# Designing a minibinder against a bacterial acyl-CoA thioester hydrolase

The starting design is a 74-residue minibinder that lays its fifth strand alongside a strand of the target, a bacterial acyl-CoA thioester hydrolase.

Target sequence: MDEAKHKHIHRCTCRVLYGDTDAAGIVYNANYLRYFEIGRTELMREWVCSYRDIERMGIVLPVTECYTRFKAPAFYDDLLVIETTVSELKKLTCRFNYRICRHDPEAERLQLLVKGYSVHASVTREGKLTPLPVDIVEKLQSVLS

Starting design: VEEELAAIEGRVFDSPKRGRITVENARVIEDDGEEFVRFKLVAENDVMTSPYLQDYPLEEAAHLAEYIEAFARQ

Modelled complex:
């Protein structure tokens, strides 16, 4: 199987709530970081293992880089599609790419609103860099895009 | 645009959650025919996710300070 040609895009949805928005119904820009977190959390749960399970192994995955490009705002009651990929895997770090899109049911299309990435370091609870367990690395490699 | 960039460069924004946020390296970039203002937000108390690299559409330059203040309040 030529896995280099197969792209693994994780998709989940969320509805923009009043709590996500200002008085005009526009999503606060910091909330897109929470949408990124939703995306990578569900990707890991479905394809690798939950962050809770990784923590039980004595490993945490803090964010060391975060990038956000705002192209258009999200509004109250938008249905967002969060597309997440594992875009890079190194010995001590991994990178997720994100696309947050508005689903327009009338046009049957997705409009890209925000894109970005986050880089995560693998560390012990004491803050010491440590490689991820081999089985977790293998699962991440199997969905690398 | 230069006036808006100068107004935020090196400026400190107070965040109850993240401490002092400093804006660094604000500049105009072009990518695939689109123009953005690119800058870093460096947070005093948010070491796990700082710095935050952000691109905003160039046409939103007049609102950048407002957007950063809103980010700081979150």
């Amino acid at each position: 199987m030529d896995e280099a040609k197969h792209k693994h895009i994780h998709r989940c949805t969320c509805r923009v709530l009043y709590g996500d928005t200002d008085a005009a119904g526009i999503v606060y820009n910091a909330n897109y970081l929470r949408y990124f977190e939703i995306g990578r959390t569900e990707l890991m749960r479905e394809w690798v293992c939950s962050y809770r399970d990784i923590e039980r192994m004595g490993i945490v995955l803090p964010v060391t880089e975060c990038y956000t490009r705002f192209k258009a705002p999200a509004f109250y009651d938008d249905l967002l599609v969060i597309e997440t990929t594992v875009s890079e895997l190194k010995k001590l770090t991994c990178r997720f790419n994100y696309r947050i899109c508005r689903h327009d049911p009338e046009a049957e299309r997705l409009q890209l609103l925000v894109k970005g990435y986050s880089v995560h370091a693998s560390v012990t609870r004491e803050g010491k860099l440590t490689p991820l367990p081999v089985d977790i690395v293998e699962k991440l490699q199997s969905v690398l895009s | 645009v230069e006036e808006e960039l100068a107004a935020i460069e090196g400026r400190v924004f107070d965040s109850p959650k993240r401490g002092r946020i400093t804006v660094e390296n604000a500049r105009v970039i072009e990518d695939d025919g689109e123009e953005f203002v690119r800058f870093k937000l460096v947070a005093e108390n948010d070491v796990m996710t700082s710095p935050y690299l952000q691109d905003y559409p160039l046409e939103e330059a007049a609102h950048l300070a407002e957007y950063i203040e809103a980010f700081a309040r979150q």

Backbone hydrogen bonds join binder Leu53 and Asp55 to target Cys66, Thr68 and Phe70. Binder Asp31, Phe36 and Asp55 gather around target Arg69, while binder Glu34 pairs with target Lys71. Nearby, binder Tyr52, Tyr56 and Phe71 meet a target helix carrying Asn29, Ala30 and Leu33.

All structures and outcomes here are computed predictions, untested by experiment. Each candidate is built on and compared with the working design, the best so far. Substitutions are always in the binder.

## 1. Positions 31 and 56

Glutamate in place of Asp31, with glycine in place of Tyr56, is predicted to be strongly unfavorable for binding. Glu31 keeps the salt bridge to target Arg69 but no longer rests against it. Glycine, lacking a side chain, gives up the hydrogen bond to target Asn29 and most contact with target Phe70. Losing the ring is a plausible cause, though neither substitution is tested alone.

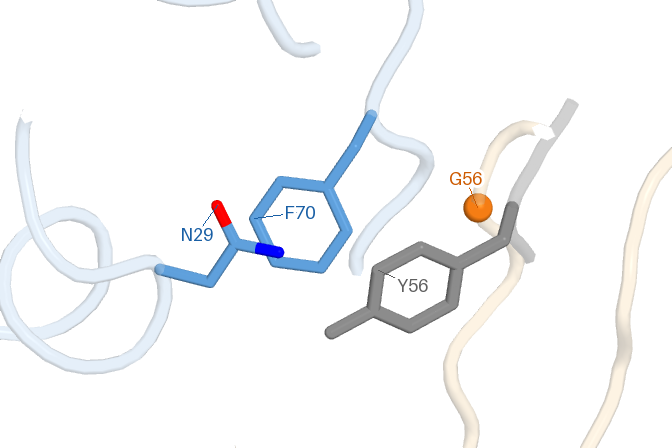
Glycine in place of Tyr56, with the old side chain in gray, the new residue in orange and target Asn29 and Phe70 in blue. Throughout, dashed lines are the polar contacts of just the one model drawn; the description keeps to bonds found in a majority of the models.

## 2. Position 62

Putting proline in place of Ala62 should make binding tighter. Neither residue at this loop position has lasting contact with the target, so contacts do not explain the gain. Proline restricts the backbone and may steady the loop leading into the binder's second helix. Pro62 joins the working design.

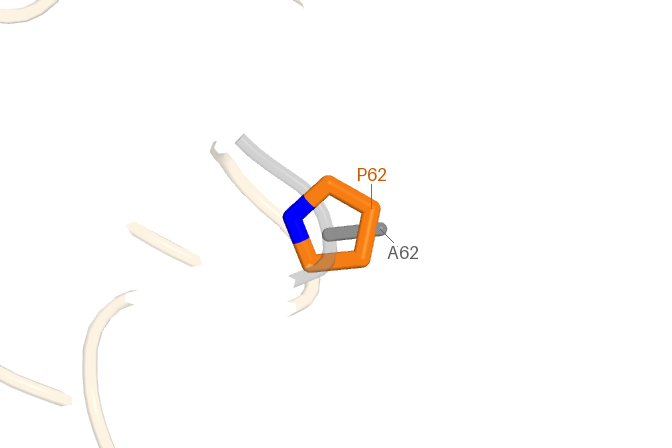
Proline in place of Ala62, with no target residue near enough to draw.

## 3. Positions 65 and 67

With threonine in place of Ala65 and histidine in place of Tyr67, predicted binding is stronger than for the working design. Both sit in the second helix, where position 65 stays clear of the target. The old tyrosine only grazes target Asn29, whereas histidine hydrogen-bonds to it and lies against target Phe70. Binder Tyr56 loses its own bond to that asparagine. The new polar contacts may help, but the credit belongs to the pair, and both are carried forward.

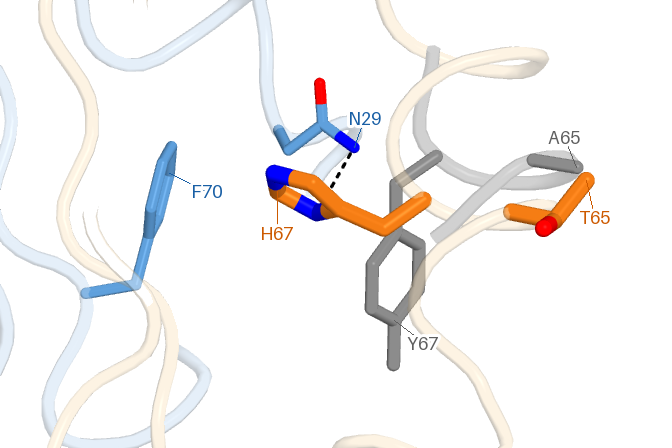
Histidine in place of Tyr67 and threonine in place of Ala65, with target Asn29 and Phe70.

## 4. Positions 34 and 52

As a result of methionine in place of Glu34 and valine in place of Tyr52, predicted affinity decreases. Uncharged methionine cannot keep the salt bridge to target Lys71, and the short valine no longer reaches target Leu33. Binder His67 also lets go of target Asn29. Any of these losses could contribute, and the pair is dropped.

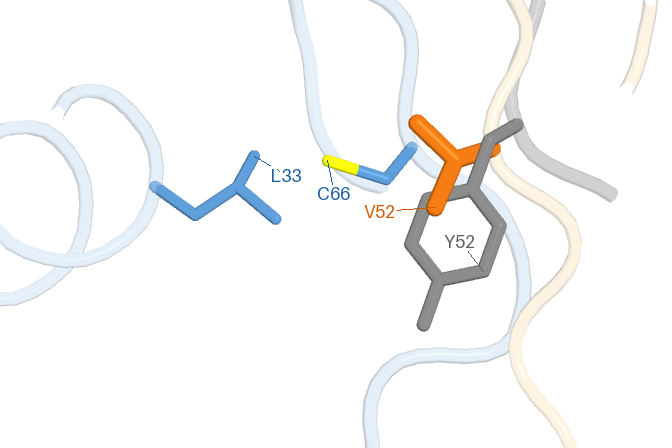
Valine in place of Tyr52, with target Leu33 and Cys66.

## 5. Position 36

The binder bearing alanine in place of Phe36 is expected to stick less well than the working design. The phenylalanine, on the fourth strand, lies against target Arg69, which alanine scarcely reaches. That arginine loses its salt bridge to binder Asp55 and gains one to binder Glu34. Aromatic rings associate well with arginine's flat, charged end, so this ring may hold it in position.

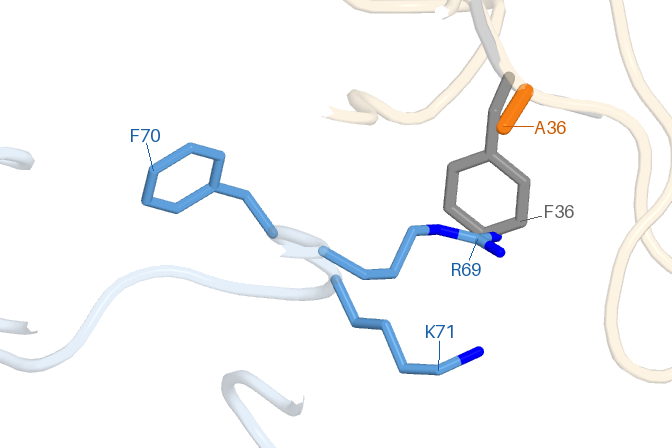
Alanine in place of Phe36, with target Arg69, Phe70 and Lys71.

## 6. Positions 51 and 54

Valine in place of Pro51, with isoleucine in place of Gln54, is predicted to be neutral for binding. Valine has the backbone NH that proline lacks, and it extends the strand pairing to target Thr64 and Cys66. Isoleucine meets target Phe70 as glutamine does. Binder His67 loses much of its contact with target Asn29 and Phe70, perhaps offsetting the gain. The working design stands.

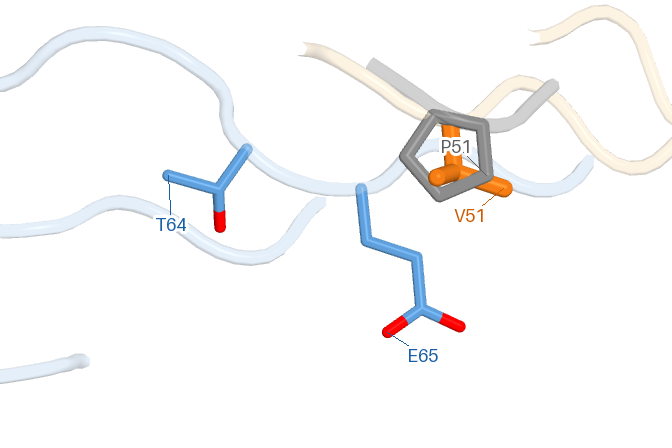
Valine in place of Pro51, with target Thr64 and Glu65.

## 7. Positions 34 and 55

Introducing tyrosine in place of Glu34 and alanine in place of Asp55 should make binding much weaker. The binder shifts on the target, and neither new residue finds a lasting contact. Gone are the salt bridges to target Lys71 and Arg69, the hydrogen bond to target Tyr67, and the backbone pairing at binder position 55. Together, the acids appear to anchor the binder at this basic patch.

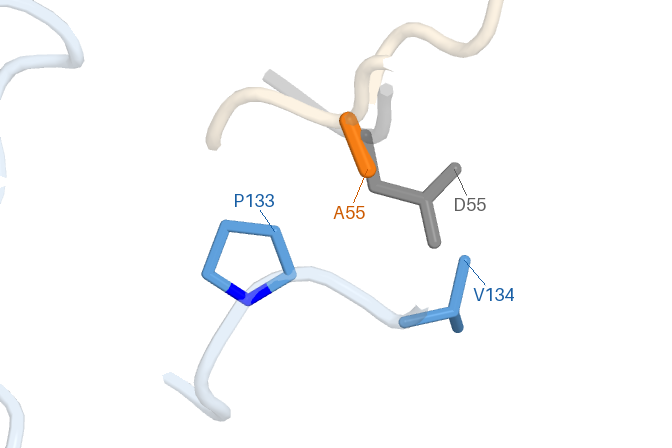
Alanine in place of Asp55, with the old binder laid onto the new pose beside target Pro133 and Val134.

## 8. Position 36

With leucine in place of Phe36, modelled binding is weaker than for the working design. Leucine still touches target Arg69, yet the arginine again trades binder Asp55 for Glu34 as a partner. Since alanine does the same, nonpolar contact alone seems insufficient, and the flat ring probably matters.

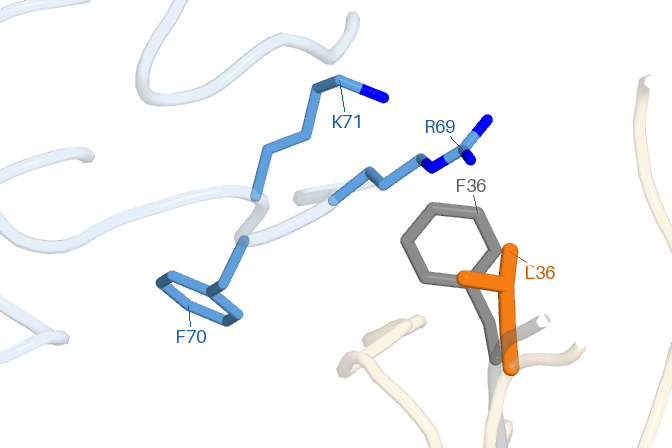
Leucine in place of Phe36, with target Arg69, Phe70 and Lys71.

## 9. Positions 36 and 51

As a result of tyrosine in place of Phe36 and isoleucine in place of Pro51, computed affinity increases. Tyrosine keeps a ring against target Arg69 and adds a hydrogen bond to target Lys71. Isoleucine pairs its backbone with target Thr64 and Cys66, although binder His67 again loses some contacts. Similar pairing brings no net gain in candidate 6, which hints at a role for the tyrosine without isolating it. Both enter the working design.

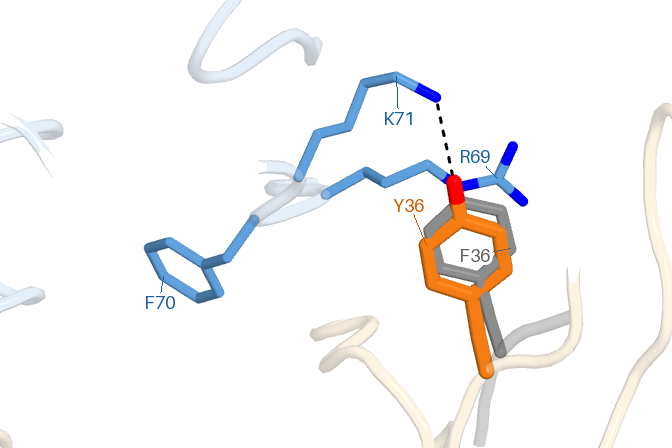
Tyrosine in place of Phe36, with target Arg69, Phe70 and Lys71.

## 10. Positions 50 and 67

The binder bearing alanine in place of Ser50 and tyrosine in place of His67 should stick about as well as the working design. Alanine loses serine's hydrogen bond to the backbone of target Val63. The restored tyrosine exchanges a hydrogen bond to target Asn29 for close contact with target Asn29, Ala30 and Phe70. Either ring seems acceptable in this setting, and the working design keeps Ser50 and His67.

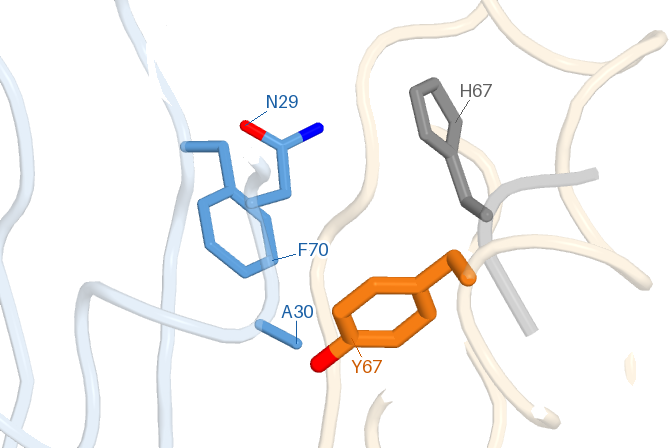
Tyrosine in place of His67, with target Asn29, Ala30 and Phe70.

## 11. Position 48

Leucine in place of Met48 has a neutral predicted effect on binding. This loop residue stays against target Pro62 but loses contact with target Thr64. Either nonpolar side chain appears adequate at this end of the interface, and methionine stays.

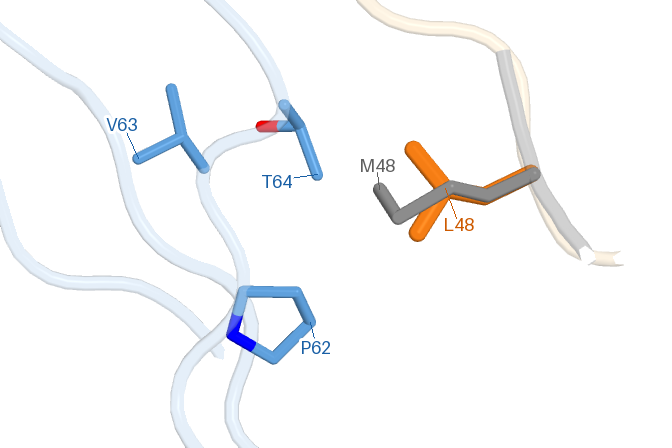
Leucine in place of Met48, with target Pro62, Val63 and Thr64.

## 12. Positions 50 and 58

Putting alanine in place of both Ser50 and Leu58 should leave binding about the same. Ala50 still rests on target Thr64 without the hydrogen bond to target Val63, again suggesting that this bond is dispensable. Loop position 58 stays off the target with either residue. Neither substitution is kept.

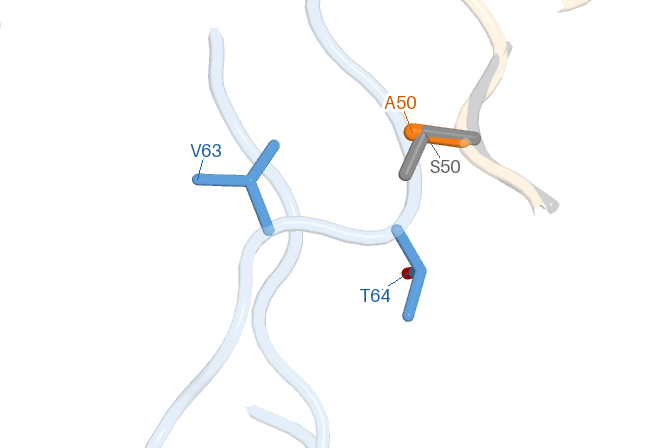
Alanine in place of Ser50, with target Val63 and Thr64.

## 13. Positions 51 and 54

With methionine in place of Ile51 and histidine in place of Gln54, predicted binding is weaker than for the working design. Methionine preserves the backbone pairing and adds contact with target Glu65, while histidine remains against target Phe70. These contacts offer no clear reason for the decline, and the pair is set aside.

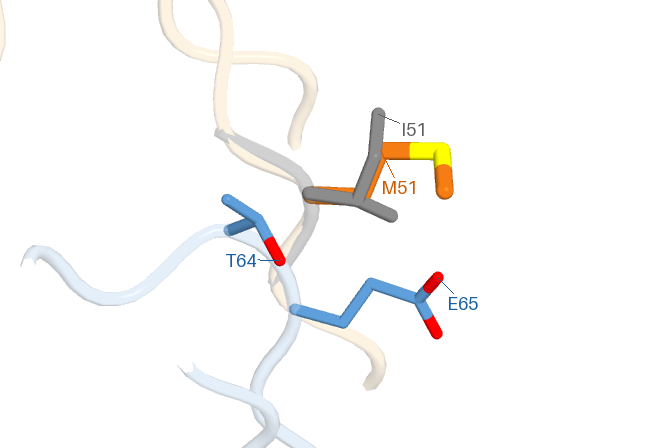
Methionine in place of Ile51, with target Thr64 and Glu65.

## 14. Positions 36 and 54

As a result of glutamate in place of Tyr36 and leucine in place of Gln54, predicted affinity falls sharply. Leucine keeps the contact with target Phe70. Glutamate forms a salt bridge to target Arg69, but binder Asp55 loses its own, and target Lys71 loses its bonds to binder positions 34 and 36. Leucine's share is unknown, but another acid seems to compete with the existing ones, as well as removing the ring.

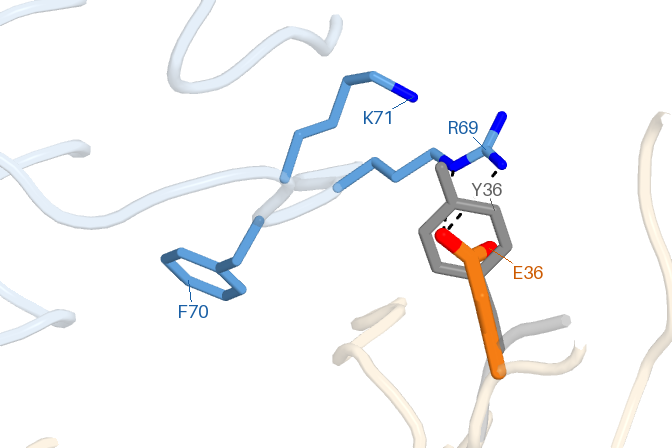
Glutamate in place of Tyr36, with target Arg69, Phe70 and Lys71.

## 15. Positions 48 and 50

The binder bearing leucine in place of Met48 and alanine in place of Ser50 is expected to stick about as well as the working design. As before, leucine loses contact with target Thr64 and alanine loses the bond to target Val63. This end of the interface seems forgiving even of both losses together. The working design is unchanged.

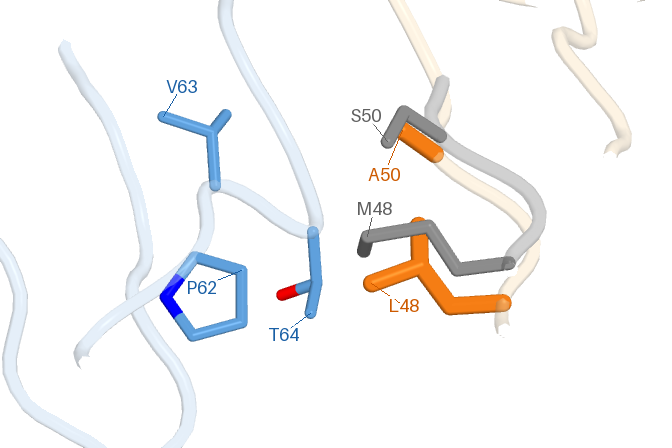
Leucine in place of Met48 and alanine in place of Ser50, with target Pro62, Val63 and Thr64.

## 16. Position 45

Threonine in place of Asn45 is computed to be neutral for binding. Both are small polar residues, and neither engages the target from this loop, which fits the result. Asparagine stays.

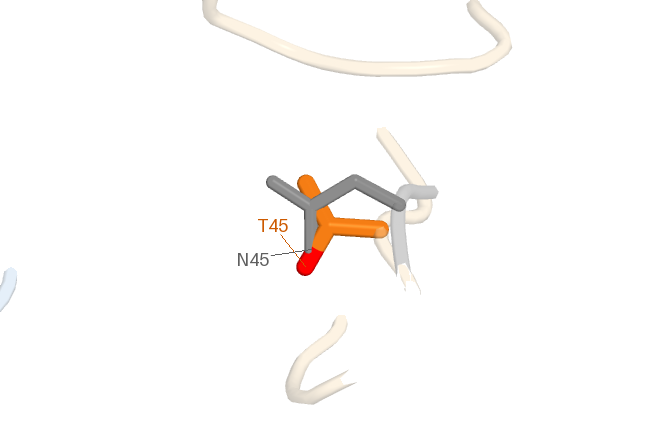
Threonine in place of Asn45, with no target residue within drawing range.

## 17. Positions 36 and 55

Introducing arginine in place of both Tyr36 and Asp55 should make binding far weaker. Arg55 retains the backbone pairing but loses the salt bridge to target Arg69 and the hydrogen bond to target Tyr67. Arg36 bonds to the backbone of target Phe70 but brings positive charge close to target Arg69 and Lys71, and binder Glu34 loses its salt bridge. Repulsion and lost charge pairs probably outweigh the surviving strand contacts.

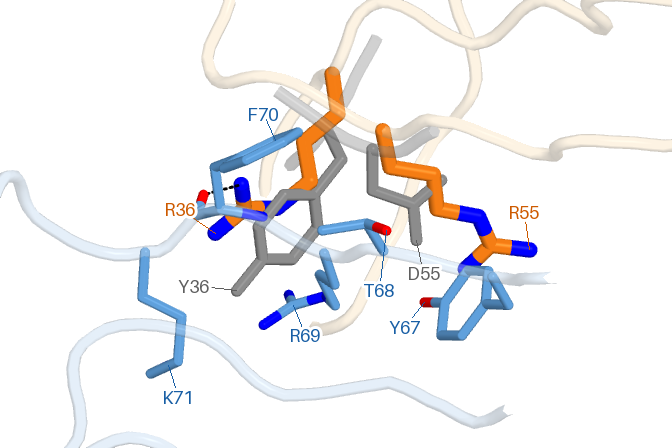
Arginine in place of Asp55 and Tyr36, with target Tyr67, Thr68, Arg69, Phe70 and Lys71.

## 18. Positions 51 and 54

With methionine in place of Ile51 and asparagine in place of Gln54, modelled binding about matches the working design. Methionine again keeps the backbone pairing and reaches target Glu65, while the shorter asparagine only brushes target Thr68 and Phe70. Candidate 13 differs from this one only by its histidine at position 54, which points to that residue as the liability there. Neither substitution is adopted.

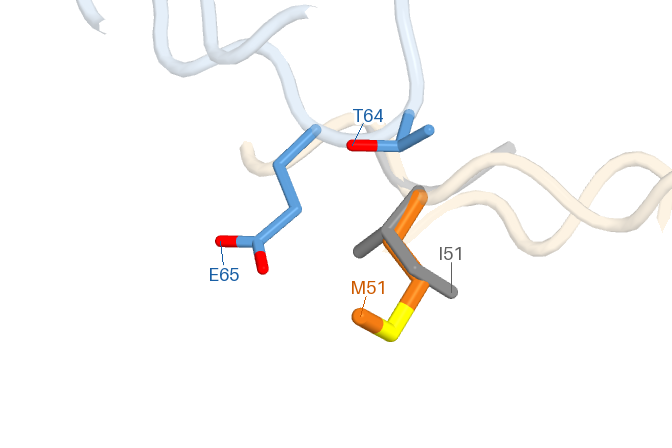
Methionine in place of Ile51, with target Thr64 and Glu65.

## 19. Positions 53 and 57

With lysine in place of Leu53 and leucine in place of Pro57, predicted affinity holds. Lysine preserves the backbone bonds to target Cys66 and Thr68 and still lies against target Tyr67, presumably through its long hydrocarbon stem. At position 57, contact moves from target Phe70 to Lys71. The working design stands.

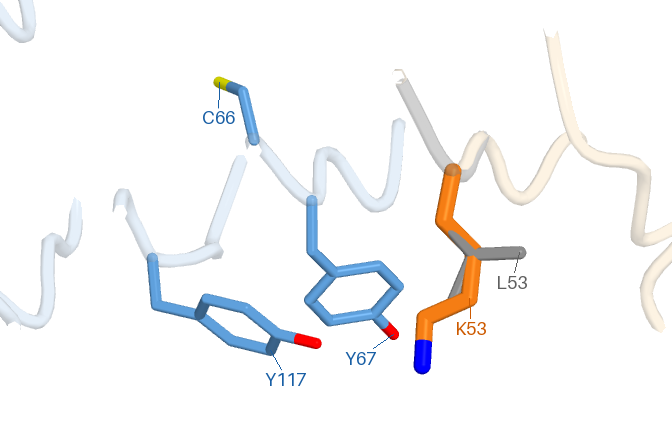
Lysine in place of Leu53, with target Cys66, Tyr67 and Tyr117.

## The final design and what the target wants

The best design overall is candidate 9, carrying Tyr36, Ile51, Pro62, Thr65 and His67. It is predicted to bind far better than the starting design, and its interface is modelled with confidence.

Final design: VEEELAAIEGRVFDSPKRGRITVENARVIEDDGEEYVRFKLVAENDVMTSIYLQDYPLEEAPHLTEHIEAFARQ

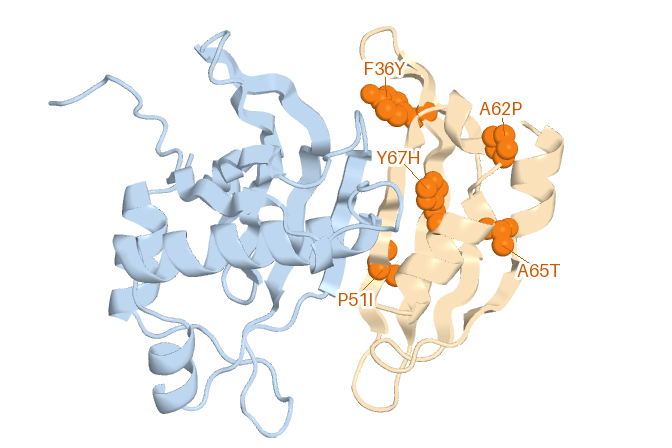
The final complex, with the target in pale blue, the binder in pale orange and side chains that differ from the start as orange spheres.

The predictions favor a binder whose positions 51, 53 and 55 pair through the backbone with the target strand from Thr64 to Phe70. Position 51 suits a residue with a backbone NH, and there is room for side-chain variety there and at 53. Binder positions 45, 48, 50, 57 and 58 also tolerate the substitutions tried, while proline at 62 helps without touching the target.

Target Arg69 and Lys71 appear more selective. The predictions favor acids at binder positions 31, 34 and 55, with an aromatic ring at 36, where tyrosine can engage both target residues. They also favor keeping binder Tyr52 against target Leu33, Tyr56 against target Asn29 and Phe70, and histidine or tyrosine at binder position 67, though this evidence comes from paired substitutions.

The changes to avoid, on these predictions, are replacing the ring at binder position 36 with an aliphatic or charged side chain, putting histidine at 54, trimming the tyrosines at 52 and 56, and removing the acids or adding positive charge opposite target Arg69 and Lys71.